# Fitting a helical minibinder to actin-depolymerizing factor 2

We start with a 64-residue minibinder that lays two helices against its target, actin-depolymerizing factor 2 from land plants.

Starting design: SIDHSPAGIIARRARMAFIRLSKEFGPRLRRVAARNGMTPDDRVEFERFEAIDDALYALYEANQ

Target: MANSSSGLAVSDECKVKFRDLKARRSFRFIVFRIDDKDMEIKVDRLGEPNQGYGDFTDSLPADECRYAIYDLDFTTVENCQKSKIFFFSWSPDTARTRSKMLYASSKDRFRRELDGIQCEIQATDPSEMSLDIVKSRTN

This is the structural model for those sequences.
Amino acid sequence: MANSSSGLAVSDECKVKFRDLKARRSFRFIVFRIDDKDMEIKVDRLGEPNQGYGDFTDSLPADECRYAIYDLDFTTVENCQKSKIFFFSWSPDTARTRSKMLYASSKDRFRRELDGIQCEIQATDPSEMSLDIVKSRTN
Amino acid sequence: SIDHSPAGIIARRARMAFIRLSKEFGPRLRRVAARNGMTPDDRVEFERFEAIDDALYALYEANQ
Repeated sequence: MANSSSGLAVSDECKVKFRDLKARRSFRFIVFRIDDKDMEIKVDRLGEPNQGYGDFTDSLPADECRYAIYDLDFTTVENCQKSKIFFFSWSPDTARTRSKMLYASSKDRFRRELDGIQCEIQATDPSEMSLDIVKSRTN
Repeated sequence: SIDHSPAGIIARRARMAFIRLSKEFGPRLRRVAARNGMTPDDRVEFERFEAIDDALYALYEANQ
């Protein structure tokens, strides 16, 4: 079918956990990985609400690709509490070429399964997803 | 901590070449992600880069 052009399925857990993050704020972040054996996108890691951005970036492997969601809380210049849901495509330079291509070719399909993403960041190293960069996208 | 042995030099050079390969391939990866798919030309380039990647990785592993 057209929706399976890459051959990857999105596990129900990915959709359930994202819905819980969005509706119930149950997680600070969700890290996803492609399982080549099952040809399926699965949840890799869940971040507790009391964890922060440093915990999130520490959860990303230095030499493997991931997709991720981070729910950023911030205060506006008017002192209002707000949140914004960020989607990350983590594709480090040290990851294998096959993995980088698989994640690149599957990204749009996966994003379409996650309704409510407000901003997307593509990163190949930690400097491309520094907290300053992320916060600059909340204005 | 630099390993000045012949193996250390080879491993470091292989890793740097691997990173350069990744950066060269980056623009194509971004286009594939934005286009939601891989063209025949993308596949040719992917196979080329994957072959080089495999060789560099094998060289790195052999010299750790």

The binder's first helix runs from the target's loop at Asp93 along the helix carrying Lys100, Met101 and Ala104. Its second helix brings Phe46 to target Met101, and two aspartates to target Arg96. The structures here are computed, so every binding effect is a prediction rather than a measurement.

## Round 1: Glutamate in place of Ala33, tyrosine in place of Phe46

Together, these edits are predicted to impair binding. Originally, Ala33 rests against target Ala104 and Lys107, while Phe46 covers target Thr97, Arg98 and Met101. Both replacements add size and polarity, but without a reliable pose we cannot blame either.

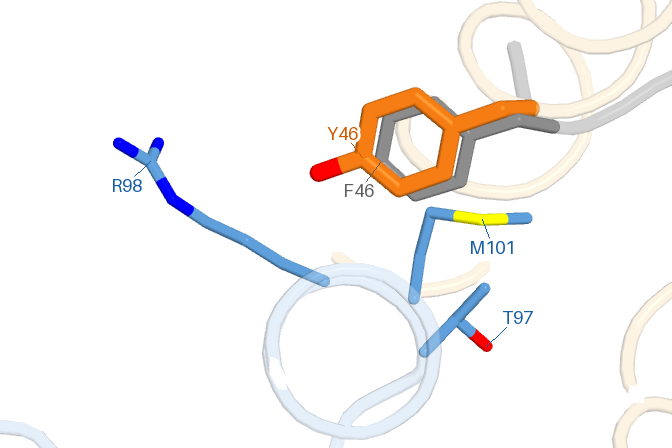
Tyrosine in place of Phe46 (old side chain gray, new orange), with target Thr97, Arg98 and Met101 in blue. Each close-up shows one of several predicted models, with close polar atoms joined by dashes; only those that persist from model to model count as bonds in the text.

## Round 2: Leucine in place of Ala33, tryptophan in place of Phe49

This pair is predicted to be harmful. Ala33 already meets the target, while Phe49 only grazes target Thr97. Larger side chains might crowd the interface, though the variant's placement is uncertain.

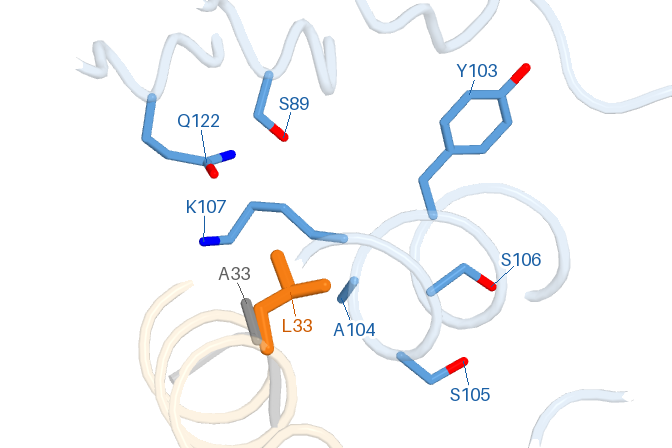
Leucine in place of Ala33, overlaid on the earlier pose beside target Ala104 and Lys107.

## Round 3: Arginine in place of Gly26

Arginine here is predicted to impair binding severely. Gly26 has no lasting target contact to lose, and the variant settles into no dependable pose, so contacts leave this unexplained.

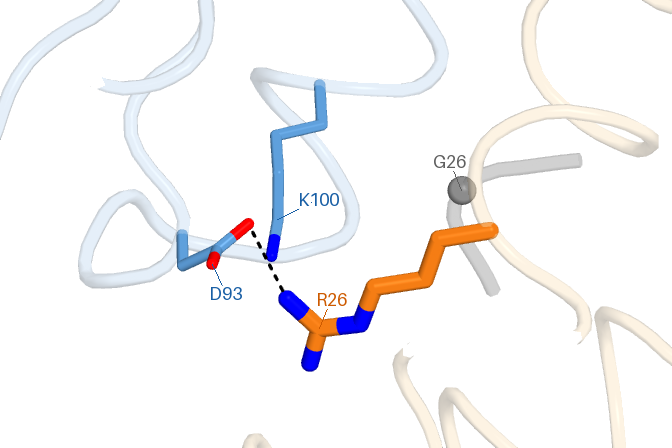
Arginine in place of Gly26, with target Asp93 and Lys100.

## Round 4: Isoleucine in place of Val32, tyrosine in place of Asn36

The combination is predicted to be very harmful. Val32 nestles against target Met101, Ala104 and Ser105, and Asn36, in the binder's loop, touches target Asp108. Extra bulk may fit poorly, but we have no trustworthy pose to check.

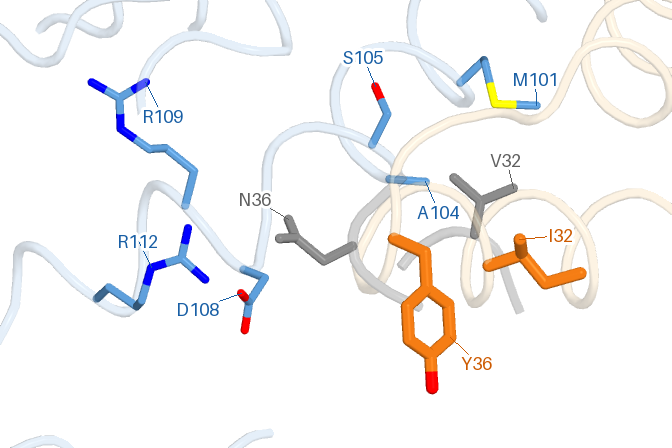
Isoleucine in place of Val32 and tyrosine in place of Asn36, overlaid on the earlier pose beside target Met101, Ser105 and Asp108.

## Round 5: Glutamate in place of Leu29

This edit is predicted to impair binding greatly. Leu29 lies against target Lys100, Met101 and Ala104. The starting design may depend on that nonpolar packing, although where the glutamate would sit is unresolved.

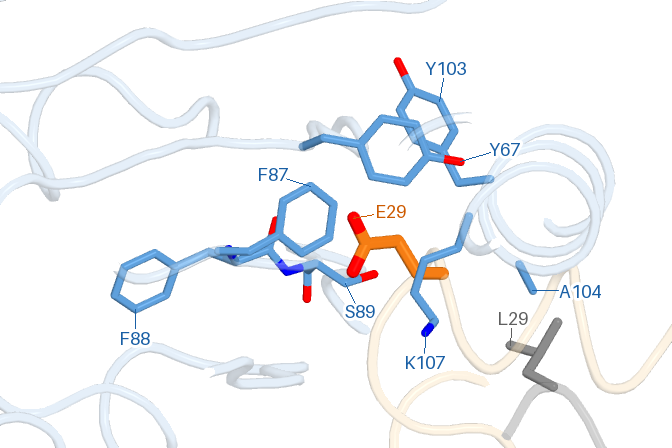
Glutamate in place of Leu29, overlaid on the earlier pose with target Ser89, Tyr103 and Ala104.

## Round 6: Arginine in place of Phe18

Here arginine is predicted to improve binding greatly. Phe18, on the first helix, leans on the target loop at Thr94, Ala95 and Arg96. Arginine instead donates hydrogen bonds to the backbone of Thr94 and Ala95, which plausibly outweighs the nearby positive charge of Arg96. We carry Arg18 forward in the running best.

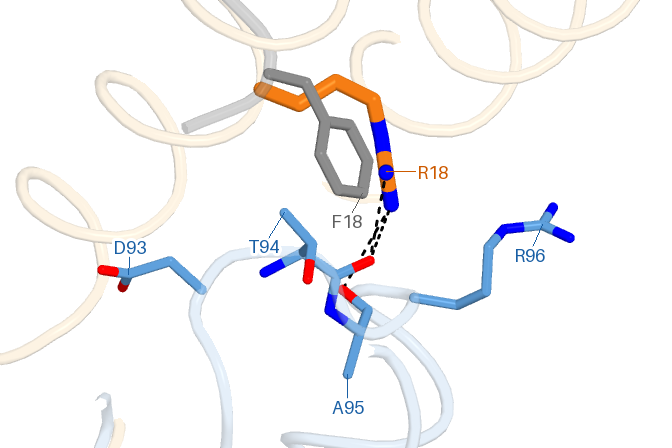
Arginine in place of Phe18, with target Thr94, Ala95 and Arg96.

## Round 7: Valine in place of Leu29, lysine in place of Arg30

These edits are predicted to be strongly harmful. Leucine packs against target Lys100 and Met101, whereas the shorter valine hardly reaches Lys100 and Ala104. Either residue at position 30 just brushes target Gln122. Binder Asp53 also loses its salt bridge to target Arg96, suggesting a wider loosening.

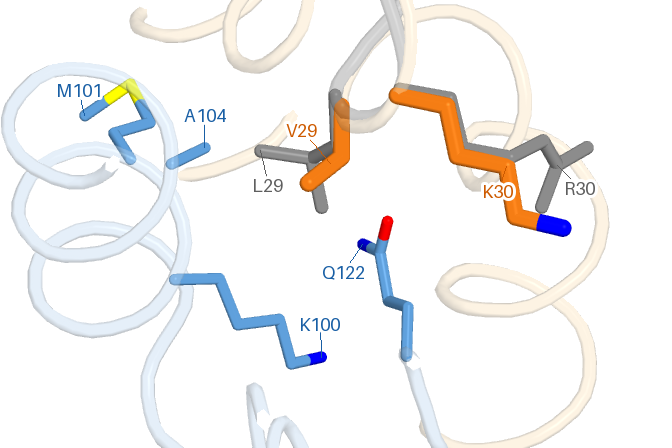
Valine in place of Leu29 and lysine in place of Arg30, with target Lys100, Met101 and Gln122.

## Round 8: Histidine in place of Arg18, proline in place of Arg35

Predicted binding is badly impaired, and no reliable pose emerges. Histidine may be too short for Arg18's hydrogen bonds to the target backbone. Arg35 has no steady partner, but proline could distort the first helix.

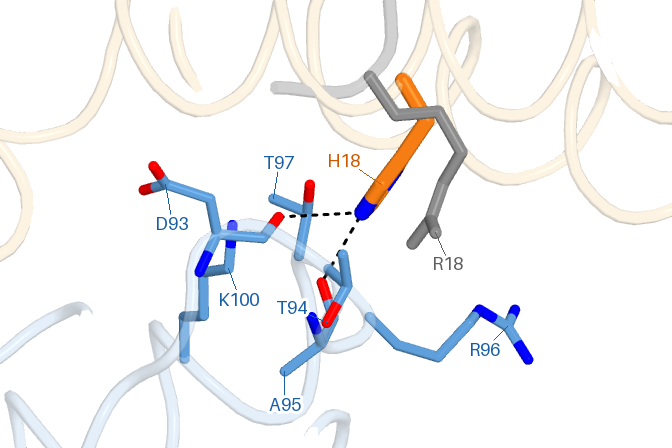
Histidine in place of Arg18, with target Thr94, Ala95 and Arg96.

## Round 9: Tyrosine in place of Lys23, threonine in place of Phe49

This pairing is predicted to be very harmful. Tyrosine cannot reproduce Lys23's salt bridge to target Asp93. Phe49 scarcely meets the target, though it might support the binder's fold. The new contacts are too uncertain to separate these possibilities.

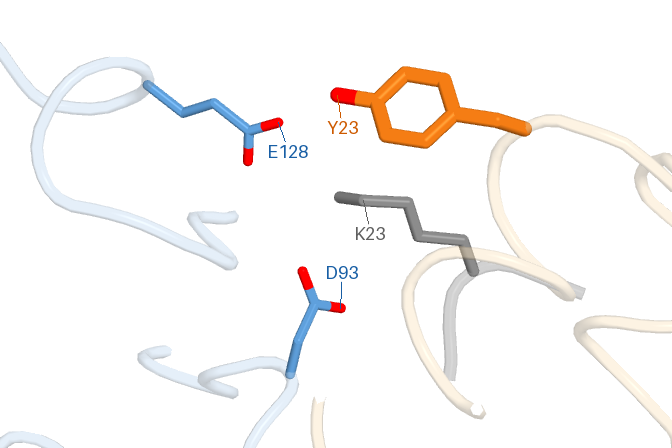
Tyrosine in place of Lys23, overlaid on the earlier pose with target Asp93 and Glu128.

## Round 10: Glutamate in place of Leu29, glycine in place of Asn36

Together, these are predicted to improve binding. Glu29 gives up leucine's contact with target Met101 but gains a salt bridge to Lys100 and a hydrogen bond to Ser91. Asn36 has no steady contact by now, whereas Gly36's backbone bonds to target Ser5.

Recall that this glutamate fares badly in round 5. Its value apparently depends on Arg18, Gly36 or both. The two edits join the running best.

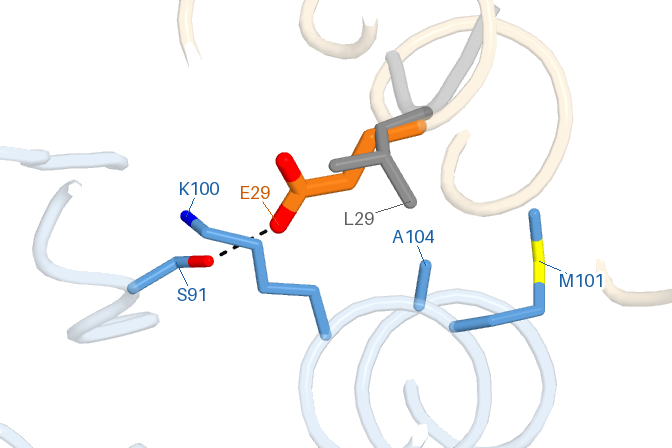
Glutamate in place of Leu29, with target Ser91, Lys100 and Met101.

## Round 11: Arginine in place of Gly26

This time arginine is predicted to be harmless, with no clear gain. Unlike glycine, it reaches the target, forming a salt bridge with Asp93, hydrogen bonding to Ser91 and touching Thr124. Binder Arg30 loses its packing against target Gln122, perhaps offsetting these additions. We keep glycine.

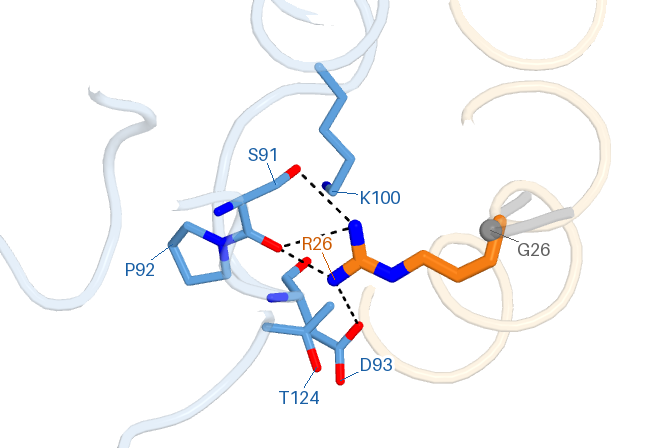
Arginine in place of Gly26, with target Ser91, Asp93 and Thr124.

## Round 12: Tryptophan in place of Glu29, tyrosine in place of Gly36

The two aromatics are predicted to impair binding. Trp29 meets target Met101, but the polar links to target Ser91, Lys100 and Ser5 disappear, and Tyr36 only skims target Ala2. The binder shifts, perhaps to accommodate the rings, and its Phe25 loses contact with the target helix.

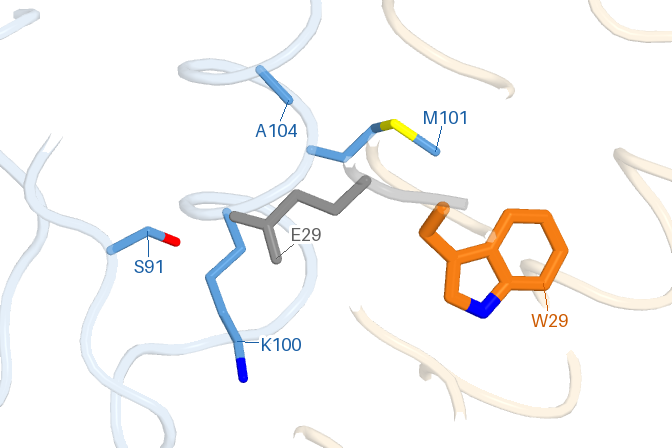
Tryptophan in place of Glu29, with target Ser91, Lys100 and Met101.

## Round 13: Alanine in place of Glu50

Alanine is predicted to leave binding about the same. It keeps glutamate's packing against target Arg98 while giving up the salt bridge, so that bridge seems dispensable. The running best retains Glu50.

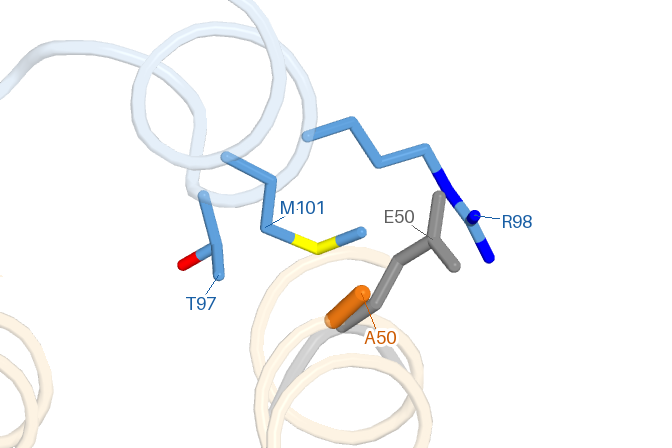
Alanine in place of Glu50, with target Thr97, Arg98 and Met101.

## Round 14: Glutamate in place of Ala33, histidine in place of Phe46

These edits are predicted to impair binding sharply. Glu33 holds on to target Ala104 but not Lys107. His46 keeps only target Met101, losing Thr97 and Arg98, and binder Glu29 loses its bond to target Ser91. As in round 1, a more polar ring may suit this patch poorly, but neither round isolates it.

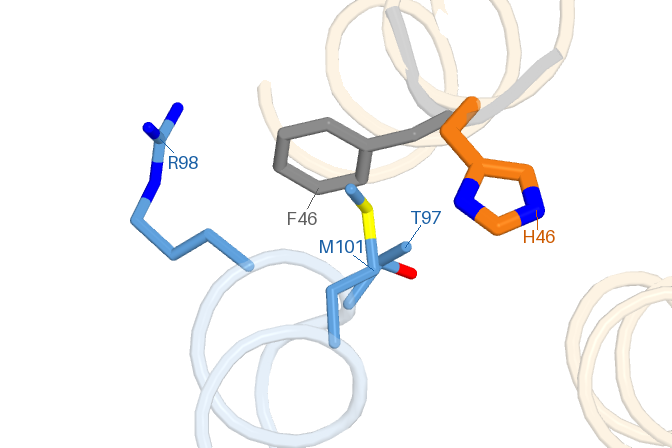
Histidine in place of Phe46, with target Thr97, Arg98 and Met101.

## Round 15: Arginine in place of Gly26, leucine in place of Arg28

This pair is predicted to be helpful. Neither old residue has a steady target contact. Now Arg26 forms a salt bridge with target Asp93 and touches Thr124, while Leu28 lays a nonpolar side chain on target Met101. Arginine alone makes little difference in round 11, so leucine appears to supply the gain, alone or in cooperation. Both enter the running best.

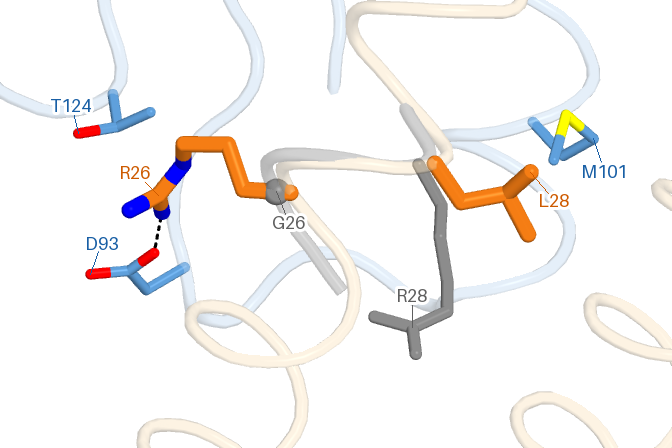
Arginine in place of Gly26 and leucine in place of Arg28, with target Asp93, Met101 and Thr124.

## Round 16: Glutamate in place of Ala33

On its own, this glutamate is predicted to be harmless. It keeps alanine's contact with target Ala104, adding a salt bridge to Lys107 and a hydrogen bond to Ser89. Repulsion from target Glu120 may cancel the benefit, and alanine stays.

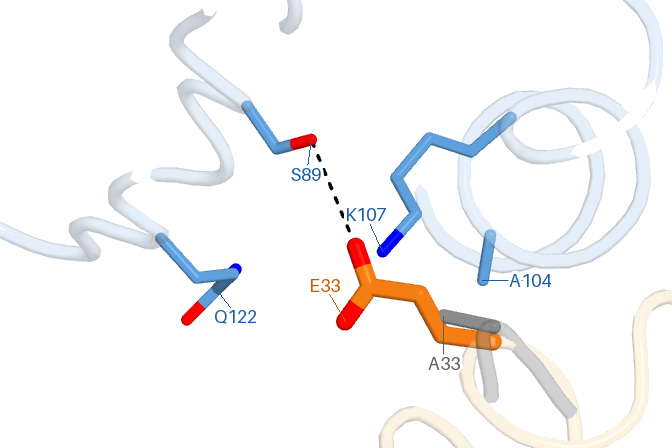
Glutamate in place of Ala33, with target Ser89, Ala104 and Lys107.

## Round 17: Glutamine in place of Arg18, lysine in place of Phe25

We see a predicted impairment of binding. Gln18 merely grazes the target loop, losing arginine's bonds to its backbone. Lys25 still meets target Thr97 and Met101, even hydrogen bonding to Thr97, but lacks the ring's packing against Lys100. Either loss could matter.

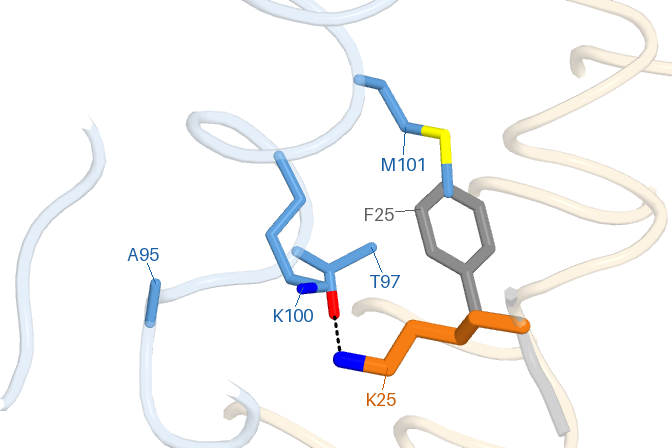
Lysine in place of Phe25, with target Thr97, Lys100 and Met101.

## Round 18: Glutamine in place of Glu29, glutamate in place of Ala33

Binding is predicted to be essentially unchanged. Gln29 preserves the hydrogen bond to target Ser91 but no longer rests on Lys100. Glu33 again pairs with target Lys107 near the like-charged Glu120. Gains and losses may balance, and neither edit is kept.

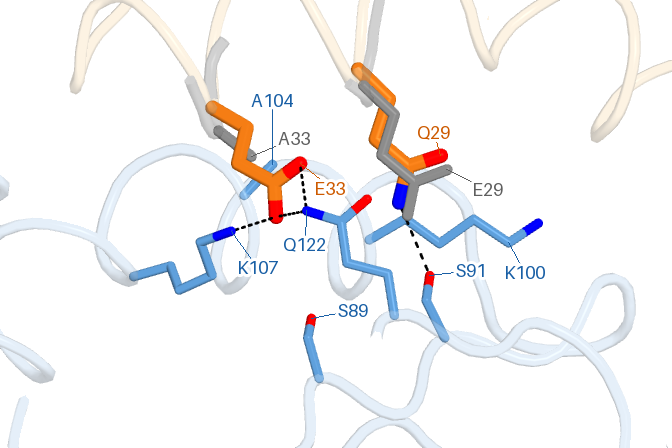
Glutamine in place of Glu29 and glutamate in place of Ala33, with target Ser91, Lys100 and Lys107.

## What this target wants

The overall best comes from round 15, carrying Arg18, Arg26, Leu28, Glu29 and Gly36. It has a confidently modeled interface and is predicted to bind far better than the start.

Final design: SIDHSPAGIIARRARMARIRLSKEFRPLERRVAARGGMTPDDRVEFERFEAIDDALYALYEANQ

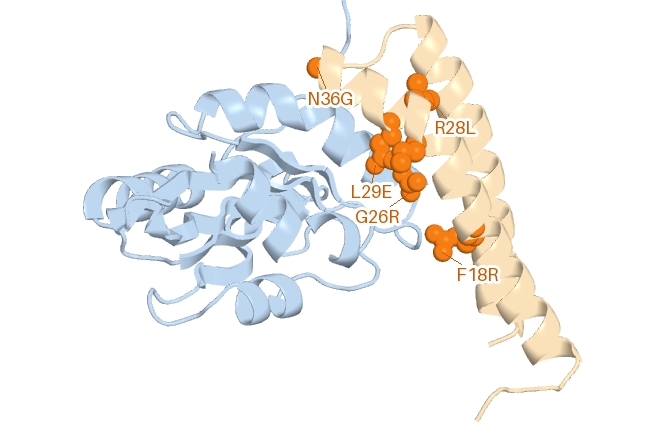
The final complex, with the target pale blue, the binder pale orange and side chains that differ from the start as orange spheres.

At the target's loop, the predictions favor polar partners: above all arginine at binder position 18 for the backbone, with Ser22, Lys23 and Arg26 around target Asp93. Over target Met101, they favor nonpolar cover from binder Phe25, Leu28, Val32 and Phe46. With Arg18 and Gly36 present, they favor a hydrogen-bonding side chain at position 29 facing target Ser91. Binder Asp53 and Asp54 complement target Arg96, though no round edits them.

The predictions discourage paired edits that put aromatic bulk at position 36, more polar rings at 46 or proline in the first helix, or that remove Arg18 or Lys23. They also give little reason to chase salt bridges for their own sake: adding one at position 33 or removing one at 50 barely changes predicted binding.